This site asks a binder to cover exposed hydrophobic side chains while accommodating the charged groups beside them, several of them arginines. The target is a chalcone isomerase domain-containing protein from Pseudomonadaceae, and the binder is a nanobody. All structures and binding effects here are model predictions, so experiments might show something different.

Target sequence: MKPLALFMTLILALPATASPSSLTLFGEGTASYLLVRVYDARLYAPAQTPVDRLLDQHTPRRLSLEYRVAIDRADIETAAWRTLERQHDSTRLAALRPAIDQLHGAMQSVQPGDRYLLEYQGDGTLELYFNEQPVIRLQNPELAEVYFGIWLGEPPLSPRLRAQLIGRR

Starting nanobody: QVKLEESGGGLVQAGGSLRLSCAASGRTDSIYNAGWFRQTPGKERELVAAILLYNALPHYADSVKGRFTISRDNAKSTVYLQMNSLKPEDTAVYYCAANEEDSPDLYWGPGTQVTVSS

Numbering is sequential along each chain, with no antibody scheme. Each round edits the parent, meaning the best nanobody so far.

## Round 1

Q: What happens with A50L and Y54I in CDR2, plus A98Y in CDR3?

A: Predicted affinity is far lower, and the parent stays. Binder A50 and A98 grazed target L34, while Y54 lay against target R82 and R86. The variant cannot be placed reliably, so its contacts are unknown. Enlarging both alanines may crowd the interface.

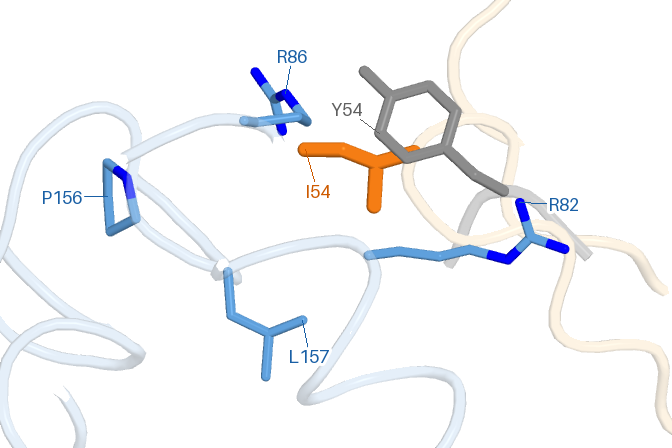
Y54I near target R82 and R86, with the old side chain gray, the new one orange and target residues blue. The close-ups each come from a single predicted structure, whose polar contacts are dashed; the text counts only contacts that most of the models share.

## Round 2

Q: How does L53D in CDR2 fare with N99K and L106H in CDR3?

A: The set is dropped, with much lower predicted affinity. Binder L53 met target Y33 and L157, N99 grazed target L34, and L106 met target L35. No dependable complex emerges, but charged or polar replacements plausibly suit these hydrophobic partners poorly.

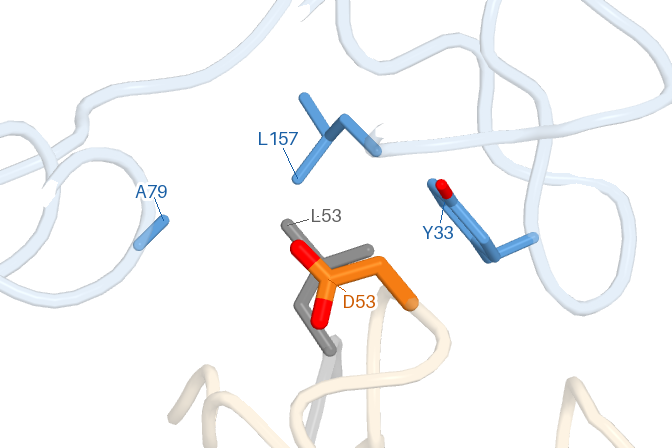
L53D beside target Y33, A79 and L157.

## Round 3

Q: What does E101L do in CDR3?

A: Predicted affinity is essentially unchanged, so the parent remains. The glutamate's salt bridge to target R86 gives way to leucine contact with target P159. Binder D102 gains target Y33, while binder Y32 loses its hydrogen bond to the target L157 backbone. The salt bridge appears replaceable.

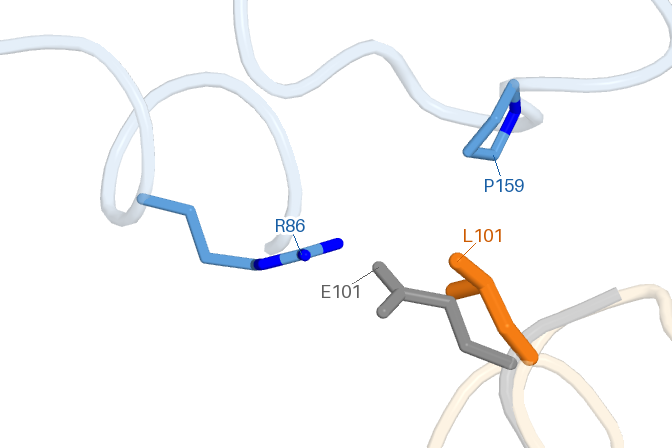
E101L with target R86 and P159.

## Round 4

Q: What follows from N33D in CDR1 with L52Y and L53G in CDR2?

A: Predicted affinity is far lower, and none is kept. Binder N33 rested on target L34, and the leucines together covered target Y33, V36 and L157. The new binding arrangement is uncertain. Added charge, extra bulk or lost hydrophobic cover could each contribute.

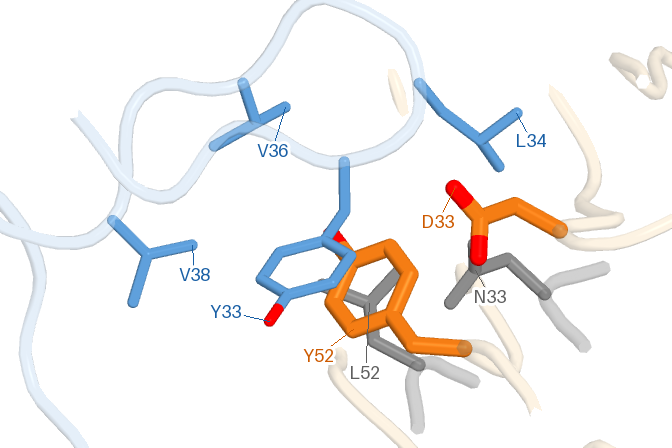
L52Y and N33D near target Y33, L34 and V36.

## Round 5

Q: Does lengthening a CDR3 acid with D102E matter?

A: Predicted affinity stays about level, and aspartate is retained. It hydrogen-bonded to target S158 and the R160 backbone, whereas glutamate keeps only the contact with target P159. Binder P104 also loses target R160. The contacts do not explain why these losses cost so little.

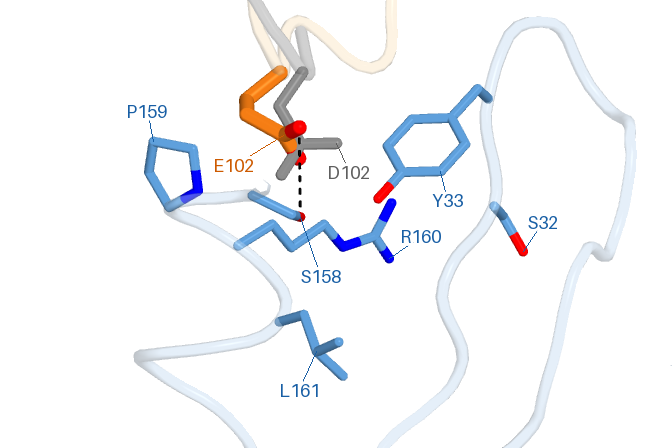
D102E beside target S158, P159 and R160.

## Round 6

Q: What is the effect of A56V in CDR2?

A: Predicted affinity is higher, making this the new parent. Valine keeps alanine's contacts with target T78 and A79 and also reaches D75. Its extra methyl groups probably fill space against this helix, although binder Y32 and L53 lose their links to target L157.

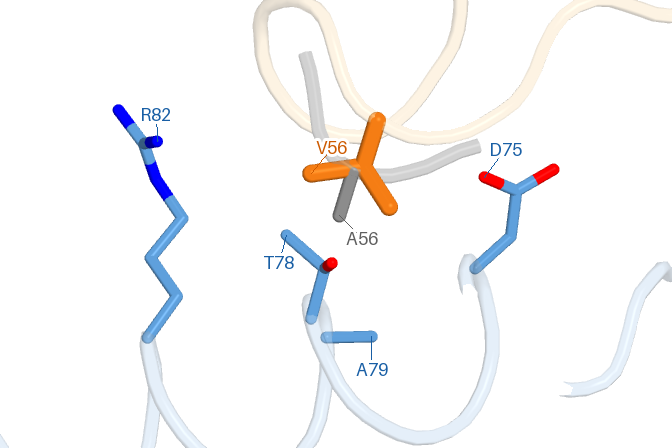
A56V against target D75, T78, A79 and R82.

## Round 7

Q: How do L52I and V56T in CDR2 combine with N99K in CDR3?

A: They give much lower predicted affinity and are discarded. Binder I52 keeps target Y33 but loses V36, T56 shifts from target D75, T78 and A79 to R82, and K99 only brushes target L34. Binder D102 also loses its hydrogen bond to target S158. Added polarity at 56 or charge at 99 may be responsible, but neither is isolated.

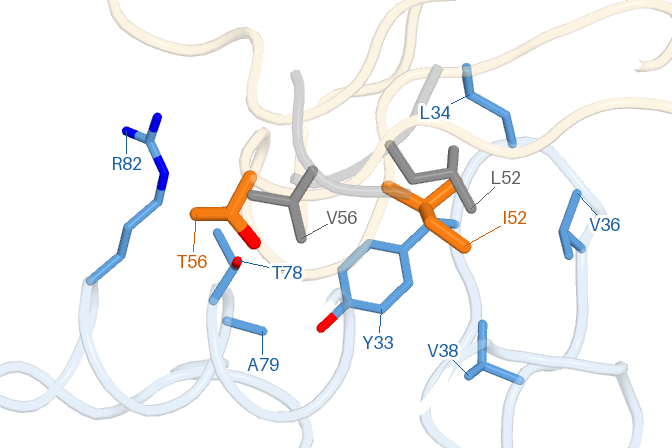
V56T and L52I among target Y33, V36, T78 and R82.

## Round 8

Q: What comes of the CDR2 isomer swap L53I?

A: Predicted affinity hardly moves, and leucine stays. Both side chains lie against target Y33, suggesting that either hydrophobic shape serves. Elsewhere, binder Y32 gains target Y33 as binder V56 loses target D75.

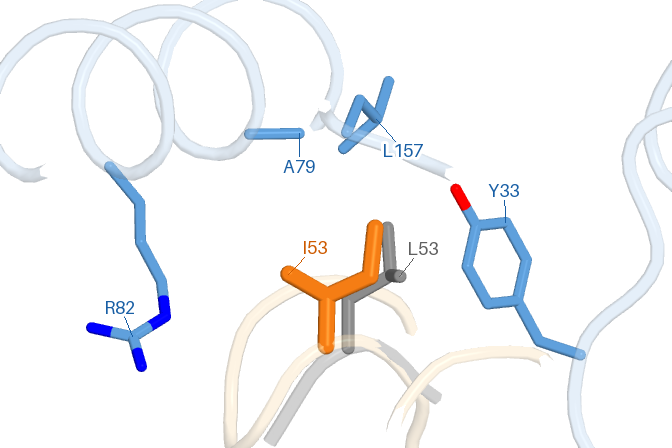
L53I near target Y33, A79 and L157.

## Round 9

Q: What about L53Q in CDR2 with P104R in CDR3?

A: With lower predicted affinity, the pair is set aside. Binder Q53 keeps the contact with target Y33 and adds a hydrogen bond to it. However, where proline rested against target R160, arginine now brings a second positive charge. Repulsion is a plausible cause, though the glutamine may share the blame.

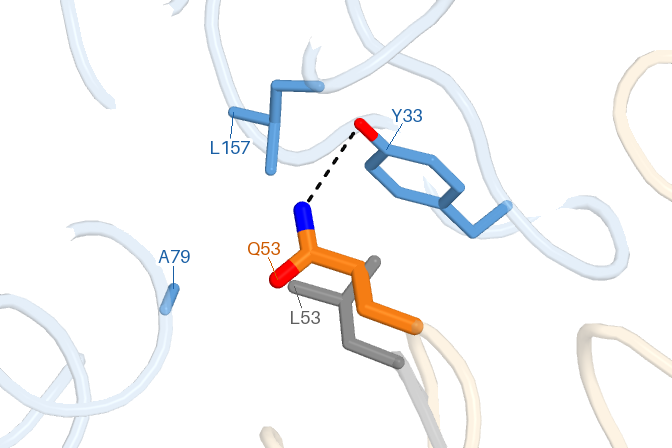
L53Q with target Y33, A79 and L157.

## Round 10

Q: How does the design respond to Y54I and L57Q, both in CDR2?

A: Predicted affinity is far lower, so the parent stands. Binder position 54 moves from target R82 to Y33 and V38. Position 57 gives up target V38 and I71 and merely skims D75. The loop seems to settle differently, perhaps because glutamine cannot replace leucine's hydrophobic anchoring.

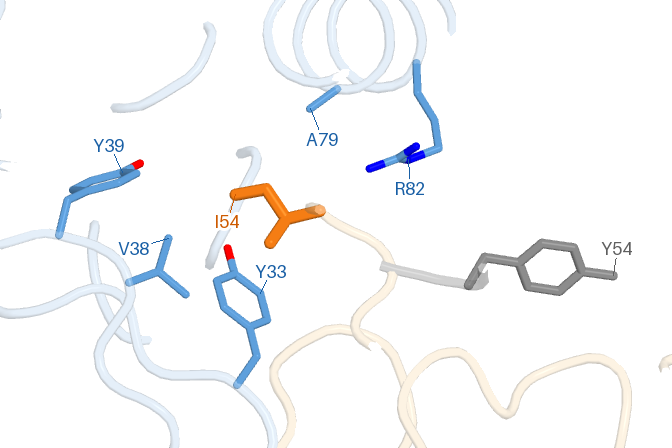
Y54I near target Y33, V38 and R82, with the old binder laid onto the new pose.

## Round 11

Q: What results from L52I in CDR2 with N99Q and E101D in CDR3?

A: Predicted affinity is higher, and all three carry forward. Binder I52 adds target L34 to Y33 and V36. The longer, still neutral Q99 reaches target Y33 and hydrogen-bonds to the L34 backbone, while D101 trades the salt bridge with target R86 for contact with P159. Binder Y54 also gains a hydrogen bond to the target L157 backbone.

A closer fit around target L34 may help, though no edit earns sole credit. Since L52I also appeared in round 7, the accompanying edits evidently matter.

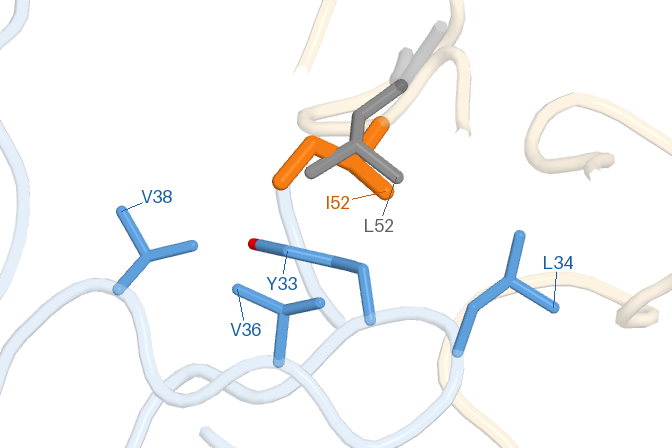
L52I beside target Y33, L34, V36 and V38.

## Round 12

Q: Where do Y54L and N55G in CDR2, plus Q99R in CDR3, lead?

A: They lead to lower predicted affinity, leaving the parent in place. Binder L54 gains packing against target R82 and T83 but loses Y33 and the hydrogen bond to L157. G55 lacks asparagine's backbone hydrogen bond to target R82. R99 gives up glutamine's contacts with target Y33 and L34 and approaches target R160, which probably repels it.

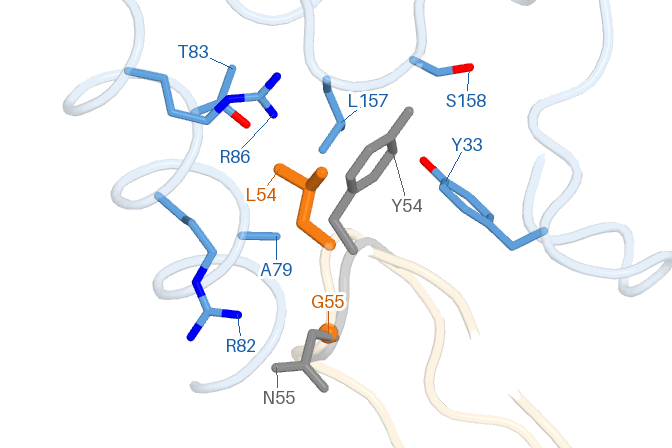
Y54L and N55G near target Y33, R82, T83 and L157.

## Round 13

Q: What if Y54L comes with A34T in CDR1?

A: This pair has higher predicted affinity and becomes the parent. Binder L54 again exchanges tyrosine's contact with target Y33 and hydrogen bond to L157 for packing against R82 and T83. Binder T34, like alanine, only grazes target L34, and binder Y32 gains target R86. Leucine may fit the helix better, but a threonine contribution cannot be excluded. The round 12 loss now looks more attributable to N55G or Q99R.

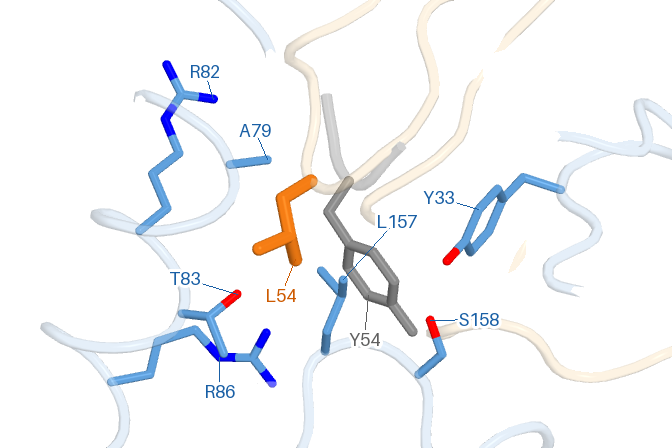
Y54L among target R82, T83, R86 and L157.

## Round 14

Q: What does D102Y do in CDR3?

A: Predicted affinity is much lower, and the edit is rejected. Aspartate contacted target Y33 and S158 through R160, and hydrogen-bonded to the R160 and L161 backbone. Tyrosine touches only target P155 and P159. A carboxylate probably suits the start of this target helix better than a bulky, neutral ring, consistent with the earlier tolerance of glutamate.

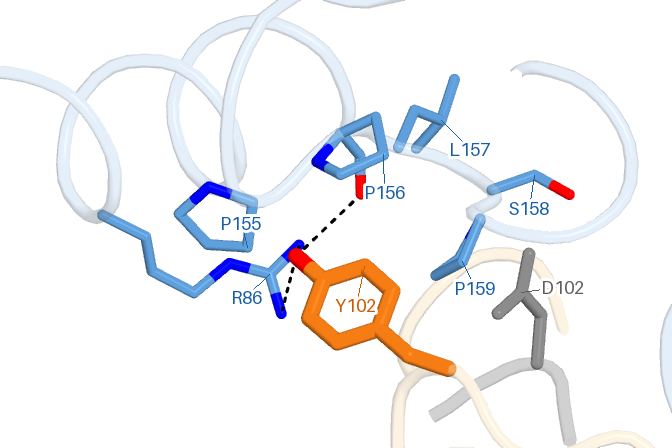
D102Y near target P155, S158 and P159, with the old binder overlaid on the new pose.

## Round 15

Q: How do N55E and L57K in CDR2 fare with D102S in CDR3?

A: The parent is kept, as predicted affinity is far lower. Binder positions 54 and 55 lose their backbone hydrogen bonds to target R82. K57 swaps target I71 for a salt bridge with D72, and S102 makes only glancing contacts, without aspartate's hydrogen bonds. The new salt bridge apparently cannot repay the combined losses.

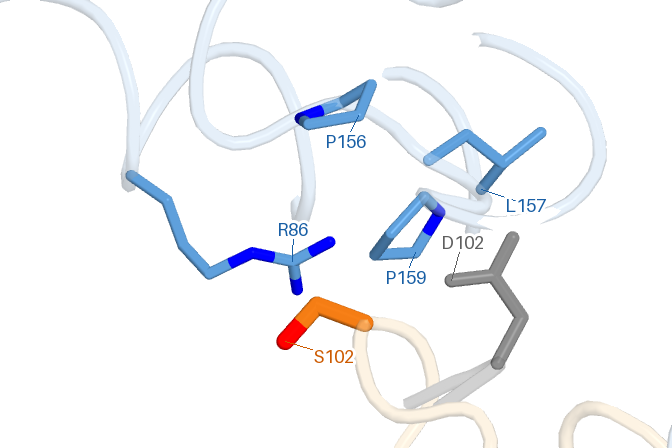
D102S near target R86, L157 and P159, with the old binder superimposed on the new pose.

## What this target wants

The best design comes from round 13 and carries A34T, L52I, Y54L, A56V, N99Q and E101D. Its predicted affinity is far higher than the starting nanobody's, and its interface is modelled with confidence.

Final nanobody: QVKLEESGGGLVQAGGSLRLSCAASGRTDSIYNTGWFRQTPGKERELVAAIILLNVLPHYADSVKGRFTISRDNAKSTVYLQMNSLKPEDTAVYYCAAQEDDSPDLYWGPGTQVTVSS

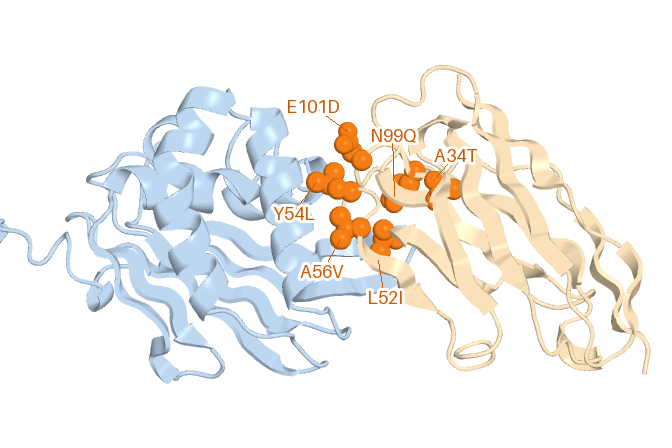
The whole final complex, with the target pale blue, the binder pale orange and side chains that differ from the start as orange spheres.

The predictions favor aliphatic side chains across binder CDR2: positions 52 and 53 around target Y33, 54 and 56 along the helix bearing target R82, and 57 against target I71. Valine at 56 is the only gain isolated by a single edit.

In CDR3, they favor a neutral glutamine at 99 that reaches the target L34 backbone, and an acid at 102 beside target P159 and R160. Position 101 can do without its salt bridge. The clearest thing to avoid is tyrosine at 102. Combined edits also argue, less directly, against positive charge at 99 or 104, polar replacements at 53 or 57, and extra bulk at 50 and 98.